# Shaping a minibinder to the loops of an Erysipelothrix hydrolase

A phenylalanine, set beside a proline, stands out among the mostly polar loop residues of this site. The target is the UPF0173 metal-dependent hydrolase HMPREF0357_10631 from Erysipelothrix, and the binder has 91 residues.

Target sequence: MKFIWHGHSCFEIICSENKRLIIDPFITENSLSSTEISKISVDAILITHAHEDHVGDAALIAKQNNAPIICIVELANYLEKEGLSTIGMNLGGTYHLPFASIKMTPALHSSSYKGKEMGVAAGFVIDDRHTRFYHAGDTALFSDMELIGPVDVACLPIGDHFTMGIDDAAHATHFISSRYYIPMHYNTFPLIEADPELFKEKCLPKKVIIPKIGELYHVN

Starting binder: GLSLGKQVKFVKDRLKEDGLPYDKLSAEERAEVLKILFAAIQANAEAEKRRAAEADDEDAGKVSKKIEKEQIAGLARAAKAIRRAIRRRRQ

The two are predicted to dock like this:
């Protein structure tokens, strides 16, 4: 499995057989993103929750790629009425693509879109039969994170204010069994400034990868 | 007023039109963009708070349009400042 971080919570995931997913495709309005939206080529889109900084450019990417959007059932129903192809899920369920399984995990956060409540926030575990990739979405710390692992990669928000800050995210690494931990959801806006090196330091001896924007990373 | 994401997009689009697409900037140049951009976004937020607190006018639609025009003017100044800062670094 390979991945690219585009800043905030946006990850491209290249599964076995070169099938591609994008999670939380906040790109054109993402201060950190350096990717041209027209160059995004994916087989499916995952949305952790309905906030605008996670839904992002999902509609454009879905139409451009003829790709389904996988999200909480309430948001999926909304987007389907907007003419998009969707796969509605709920917490604890697994959806099977030909190349990966997608498990929807709990997250403790609000979820609304254009002033309407859109069910609950979620995270995802993506399993391409070789590598397991956990994306926490936006969340507070909670002890049932112990049930998520083992995984190979765990992406955790560290921006504070709206999500876990560094101390709580470092604490979450004691619940989530992973080979690598990745900080996300920071430095995109003034209110969520954080030092990812401080997160890495607080997680020692656990392994933290601080990805550079737009660079390809390998997880074997 | 404009959302934070729309303010970001406005500045990046202006820089692209000026031959400075964000994806082709160096890491140091990108840091300079974000520094100036975030300062402009914060200034817009402070000005919006002052105008909302000072509004005696019942026409909320007119106040909202005036705020957006002021925000756009501030972002345009930020884009010019960014362009000057990058060109100065490249000399």
């Amino acid at each position: 499995m390979k991945f690219i971080w585009h800043g905030h919570s946006c990850f491209e995931i290249i599964c076995s057989e070169n099938k591609r997913l994008i999670i939380d495709p906040f790109i054109t309005e993402n201060s950190l993103s350096s990717t041209e939206i027209s160059k995004i080529s994916v087989d499916a889109i995952l949305i952790t929750h309905a906030h605008e900084d996670h839904v992002g450019d999902a509609a454009l990417i879905a139409k451009q790629n003829n790709a389904p959007i996988i999200c909480i059932v309430e948001l999926a129903n909304y987007l389907e009425k907007e003419g998009l192809s969707t796969i509605g899920m709920n917490l604890g369920g697994t959806y099977h693509l030909p190349f990966a399984s997608i498990k929807m995990t709990p997250a403790l956060h609000s979820s609304s879109y254009k002033g309407k409540e859109m069910g609950v926030a979620a995270g995802f575990v993506i399993d391409d039969r070789h590598t397991r990739f956990y994306h926490a979405g936006d969340t507070a710390l909670f002890s049932d994170m112990e049930l998520i692992g083992p995984v190979d990669v765990a992406c955790l928000p560290i921006g504070d204010h709206f999500t876990m800050g560094i101390d709580d995210a470092a604490h979450a690494t004691h619940f989530i069994s992973s080979r690598y931990y990745i900080p996300m959801h920071y430095n995109t806006f003034p209110l969520i400034e954080a030092d990812p090196e401080l997160f890495k330091e607080k997680c020692l001896p656990k392994k933290v990868i601080i990805p550079k924007i737009g660079e390809l990373y390998h997880v074997n | 007023g404009l959302s934070l994401g729309k303010q970001v997009k406005f500045v990046k689009d202006r820089l692209k039109e000026d031959g400075l697409p964000y994806d082709k900037l160096s890491a140091e140049e990108r840091a300079e963009v974000l520094k100036i951009l975030f300062a402009a976004i914060q200034a817009n937020a402070e000005a919006e708070k002052r105008r909302a607190a000072e509004a005696d006018d019942e026409d909320a639609g007119k106040v909202s349009k005036k705020i957006e025009k002021e925000q756009i003017a501030g972002l345009a100044r930020a884009a010019k400042a960014i362009r000057r800062a990058i060109r100065r670094r490249r000399q």

All structures and binding effects here are computed, and none has been tested experimentally. Each round compares a variant with the parent, the best design so far. Residues belong to the binder unless marked as the target's.

## Round 1

Does Lys12→His/Asp23→Ser/Arg30→Tyr/Leu34→Tyr deserve priority? No, predicted binding falls sharply.

In the parent, Lys12 on the first helix hydrogen-bonds to the backbone of target Asn30, Ser31 and Ser33, while Leu34 rests against target Ser31. The variant cannot be placed reliably. Histidine may lack lysine's reach, but any of the four replacements could contribute.

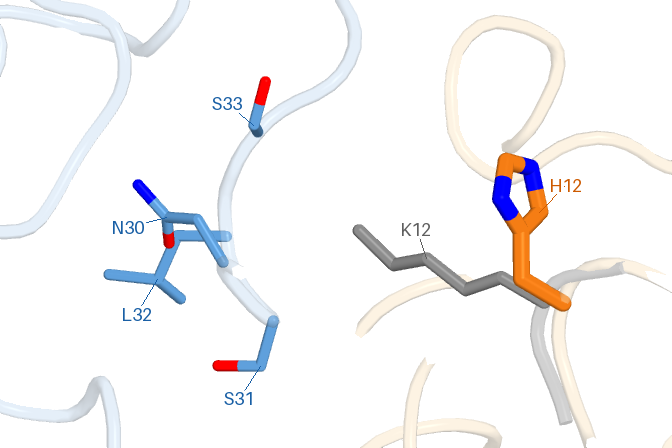
Lys12→His overlaid on the parent's pose near target Asn30, Ser31 and Ser33, with the old side chain gray, the new one orange and target residues blue. Here and below, any dashes link polar atoms that lie close in one sampled model; the discussion ignores those that don't recur across predictions.

## Round 2

Is Gly5→Glu/Val8→Ile deleterious? Yes, it is predicted to be severely so.

On the parent's first helix, Gly5 grazes target Glu29 and Phe189, and Val8 nestles against target Glu29 and Ser31. No dependable binding arrangement emerges for the variant. Repulsion between glutamates and crowding by isoleucine are both plausible causes.

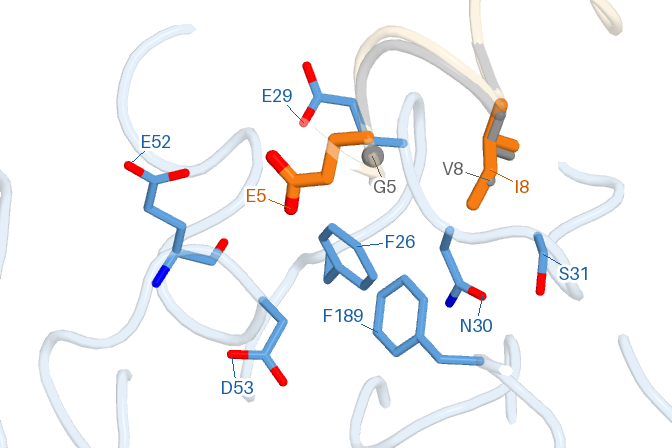
Gly5→Glu/Val8→Ile overlaid on the parent's pose near target Glu29, Ser31 and Phe189.

## Round 3

If Asp23→Gln is the only difference, does binding stay the same? No, it is expected to increase, and this variant becomes the parent.

Asp23, in a binder loop, holds a negative charge near target Glu36. Glutamine keeps the contact with target Ser34 and probably helps by removing that repulsion. The gain comes even though Lys16 loses its salt bridge to target Glu36.

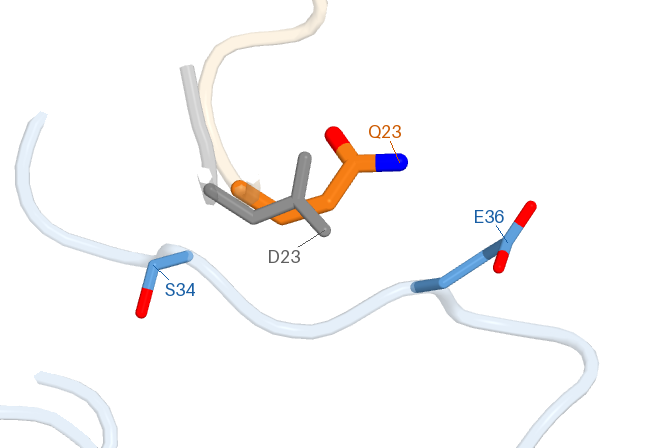
Asp23→Gln beside target Ser34 and Glu36.

## Round 4

Does Leu4→Met/Gln23→Asn/Phe38→Asn/Ile41→Met strengthen or weaken the complex? It weakens the modelled complex.

Phe38, on the second helix, covers target Ser31 and the target loop from Asn187 to Pro190, while Ile41 meets that same proline. Neither replacement holds a lasting contact, and Met4 and Asn23 only skim the surface. Lost nonpolar packing is a likely cost, though no single change is isolated.

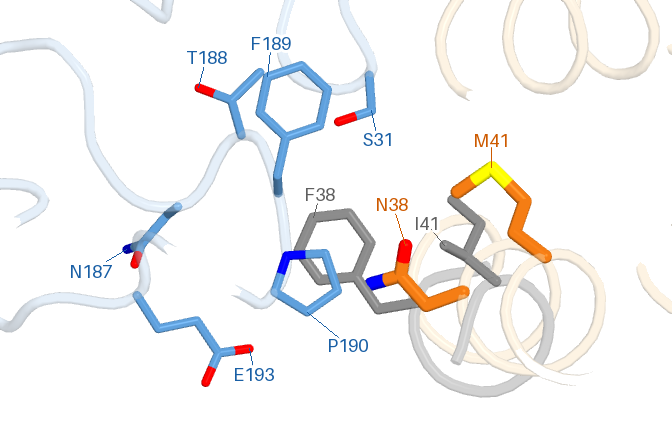
Phe38→Asn/Ile41→Met near target Ser31, Phe189 and Pro190.

## Round 5

Does Leu4→Gln/Tyr22→Met/Phe38→Trp/Gln42→Asp affect binding? It seems to: predicted binding improves, and all four replacements carry forward.

Trp38 keeps an aromatic ring against target Phe189 and Pro190, and Met22 stays against target Ser34. Yet Gln4 only brushes target Phe189, Tyr22's hydrogen bond to the target backbone disappears, and position 42 lets go of target Pro190. Lys12 trades a backbone bond at target Ser31 for one at target Ile27. These mixed changes do not explain the gain.

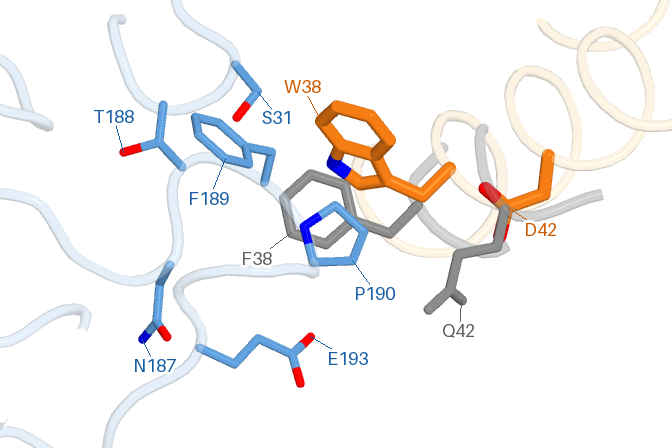
Phe38→Trp/Gln42→Asp near target Phe189, Pro190 and Glu193.

## Round 6

Should you prioritize Trp38→Phe/Asp42→Val? Yes, computed binding rises, making this the new parent.

Phenylalanine adds target Asn187 and Thr188 to the residues tryptophan touches, and Val42 leans on target Pro190, where aspartate has no stable contact. A small nonpolar side chain plausibly suits the proline ring, although the credit cannot be divided. Elsewhere, Gln4 settles against target Phe189 and Gln23 hydrogen-bonds to target Glu36.

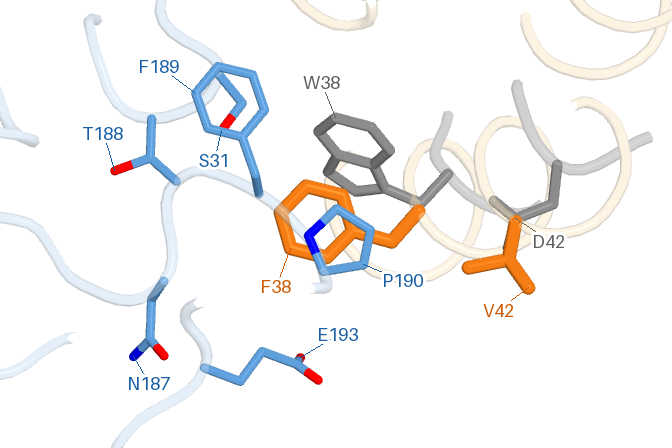
Trp38→Phe/Asp42→Val beside the target loop from Asn187 to Pro190.

## Round 7

Does Lys6→Arg/Lys9→Met/Leu34→Glu/Phe38→Met harm binding? Yes, the predicted loss is large.

The parent sets Lys9 against target Thr28 and Glu29, Leu34 against target Ser31 and Leu32, and Phe38 against target Phe189 and its neighbors. The variant's placement is uncertain. Removing a positive charge near an acid, putting a charge in a packed position and giving up the ring could each hurt.

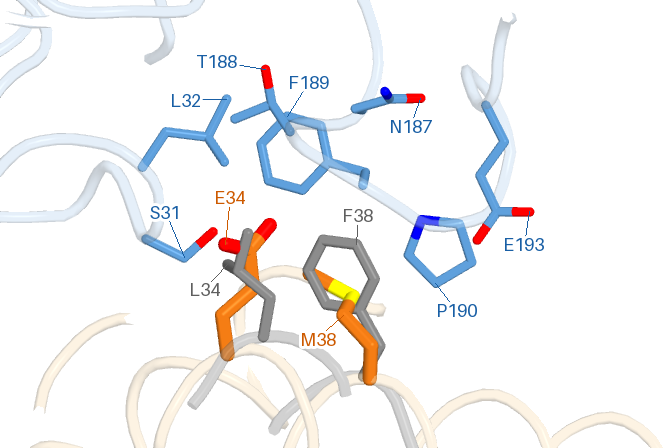
Leu34→Glu/Phe38→Met near target Ser31, Leu32, Phe189 and Pro190.

## Round 8

Is the complex stronger or weaker with Gly5→Asn/Ile82→Val? It is predicted to be weaker.

Asn5 presses on target Phe26 and Glu29, where glycine makes little contact, but Lys9 leaves target Thr28 and Gln23 loses its hydrogen bond. Position 82, on the third helix, has no regular target contact in either form. Asparagine may disturb the fit, or valine may alter the binder's own packing.

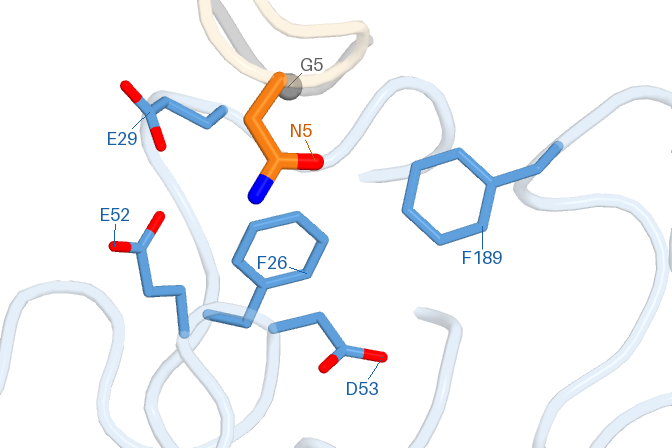
Gly5→Asn near target Phe26, Glu29 and Phe189.

## Round 9

Does Lys6→Arg alone affect binding? It doesn't appear to in the prediction, so the parent stays.

Both side chains are positive, and both merely graze target Glu29. This suggests that the loss in round 7 owes more to the other three replacements.

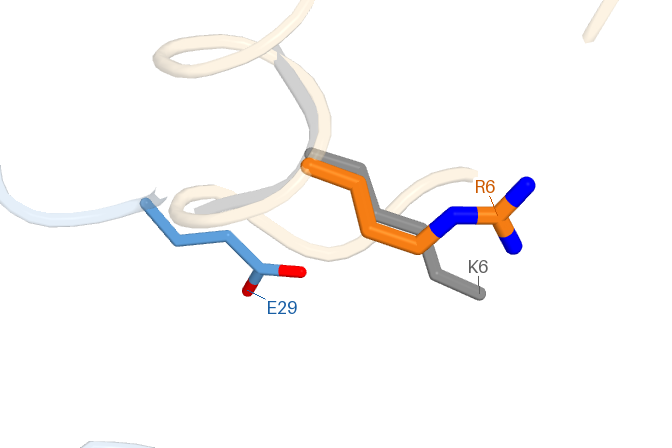
Lys6→Arg beside target Glu29.

## Round 10

Is Phe38→Ser worth prioritizing? No, expected binding falls.

Serine keeps none of the ring's steady contacts with target Asn187 through Pro190. Leu34 also slips off target Ser31, and Val42 off target Pro190. This lone replacement suggests that the large ring both supplies packing and helps seat its neighbors.

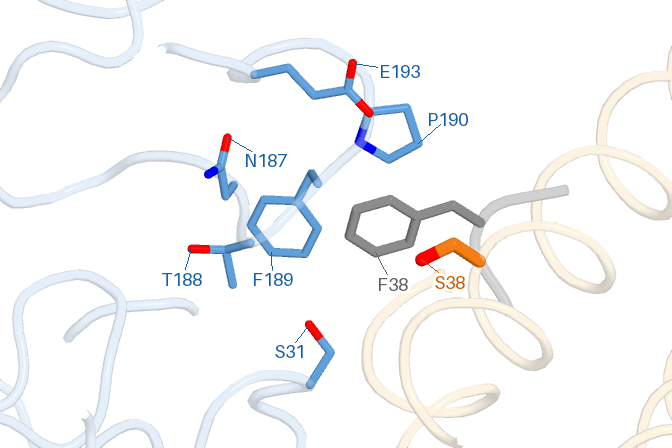
Phe38→Ser opposite the target loop from Asn187 to Pro190.

## Round 11

Is Leu37→Met/Phe38→Trp deleterious? No, it is computed to be about neutral, and the parent is retained.

Met37 meets target Ser31 more fully than leucine does, and Trp38 covers target Ser31, Phe189 and Pro190. The loss of Val42's packing and Gln23's hydrogen bond may offset the added contact. Either aromatic ring seems acceptable at position 38.

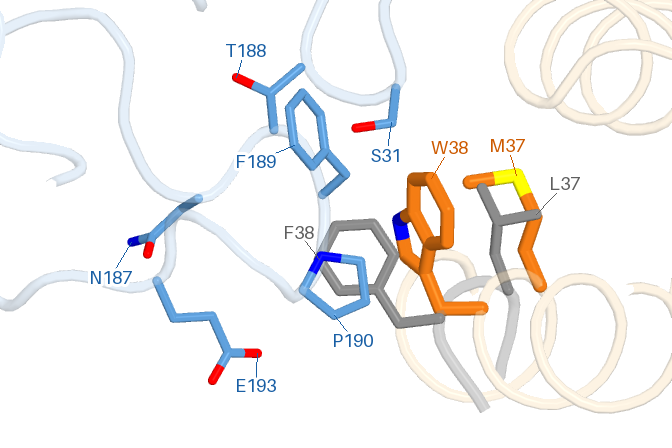
Leu37→Met/Phe38→Trp near target Ser31, Phe189 and Pro190.

## Round 12

With Gly5→Tyr as the only difference, does binding remain the same? No, it is predicted to decrease.

Unlike glycine, tyrosine lies against target Phe26, Glu29, Glu52, Asp53 and Phe189, so lost contact is not the explanation. The ring may crowd the site or keep water from the acidic groups. Together with the glutamate and asparagine variants, this suggests that position 5 does best without a side chain.

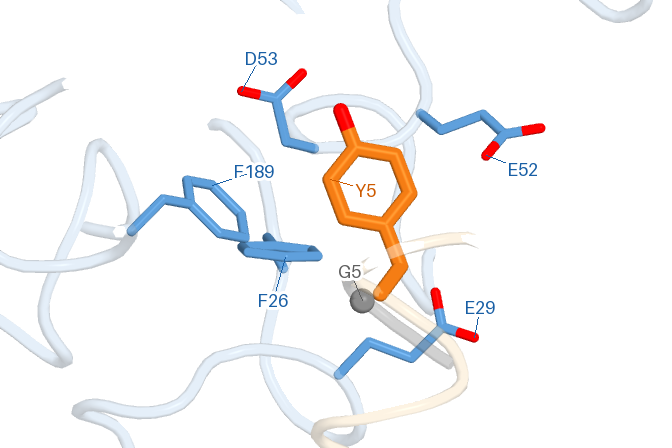
Gly5→Tyr among target Phe26, Glu29, Glu52, Asp53 and Phe189.

## Round 13

Does Val8→His/Arg30→Asn strengthen or weaken the complex? It greatly weakens predicted binding.

The parent's Val8 fits against target Glu29 and Ser31, whereas Arg30 hardly reaches target Ser34. The variant yields no trustworthy pose. A larger, polar ring in valine's space is the likelier culprit, though it is not tested alone.

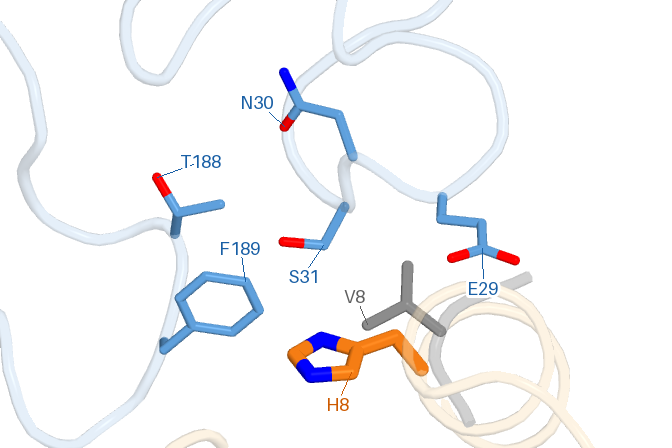
Val8→His near target Glu29, Asn30 and Ser31.

## Round 14

Does Val8→Leu/Met22→Ser make a difference? It seems to: modelled binding becomes far weaker.

Leucine preserves valine's nonpolar character beside target Glu29 and Ser31 but changes its size and branching. Serine shortens the side chain that rests on target Ser34. The new contacts cannot be established, but all three variants with a larger residue at position 8 fare very poorly. That hints at a tight space, although each carries a second replacement.

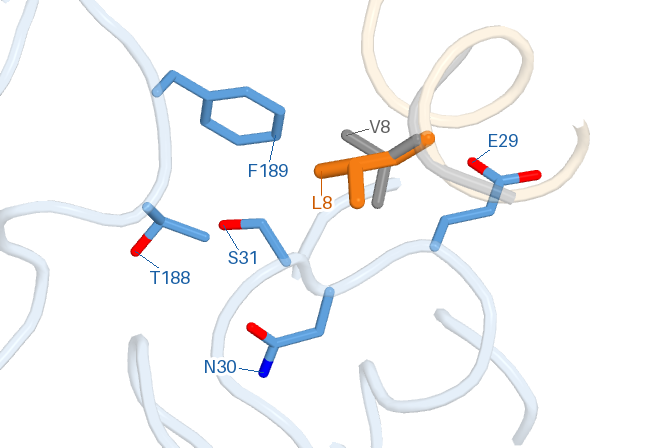
Val8→Leu overlaid on the parent's pose near target Glu29, Asn30 and Ser31.

## Round 15

Should Gln4→Gly/Lys6→Asn be high on your list? No, predicted binding drops steeply, and the parent stands.

Gly4 gives up glutamine's contact with target Phe189, and Phe38 loses target Asn187. Asn6, like lysine, only brushes target Glu29. These changes look modest for such a loss. Glycine and asparagine may also destabilize the first helix, and the missing positive charge may matter.

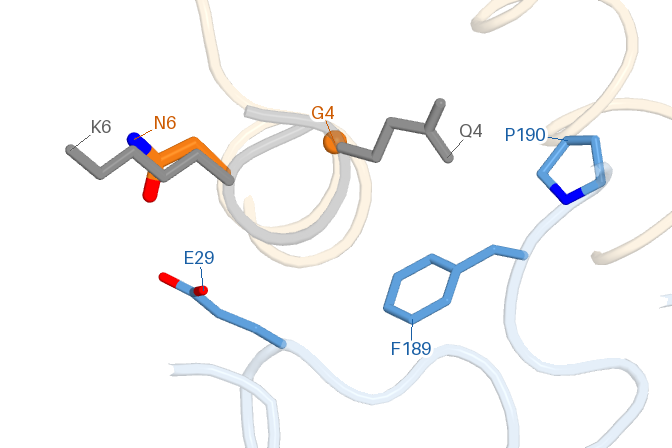
Gln4→Gly/Lys6→Asn near target Glu29, Phe189 and Pro190.

## What this target wants

The best design comes from round 6. It differs from the start by Leu4→Gln/Tyr22→Met/Asp23→Gln/Gln42→Val and is predicted to bind far better, with a confidently modelled interface.

Final binder: GLSQGKQVKFVKDRLKEDGLPMQKLSAEERAEVLKILFAAIVANAEAEKRRAAEADDEDAGKVSKKIEKEQIAGLARAAKAIRRAIRRRRQ

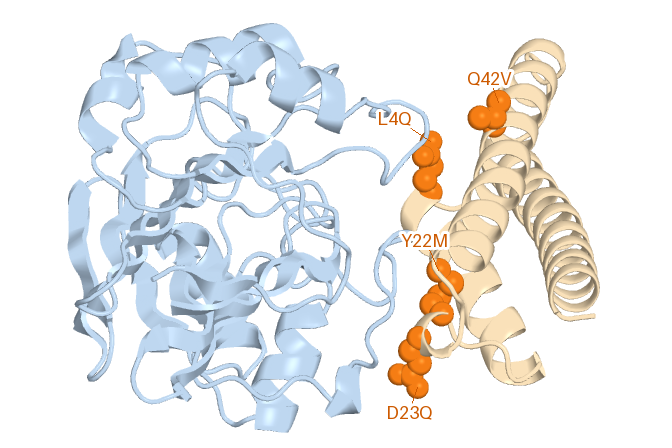
The final complex, with the target pale blue, the binder pale orange and side chains that differ from the start as orange spheres.

On the second helix, the predictions favor an aromatic residue at position 38 against target Phe189 and Pro190. Nonpolar neighbors support it: Ile41 and Val42 meet the proline, and Leu34 meets target Ser31 and Leu32.

On the first helix, they favor keeping Gly5 and the compact Val8, with Gln4 against target Phe189 and Lys9 against target Thr28 and Glu29. Lys12 supplies a long hydrogen-bond donor for the backbone of target Ile27, Thr28 and Asn30. Apart from Gly5, these preferences rest on combined replacements.

In the binder's loop, the favored design sets Met22 against target Ser34 and a neutral, polar Gln23 beside target Glu36. The predictions argue against an acid at position 23, a small polar residue at 38, and added bulk at 5 or, less certainly, at 8.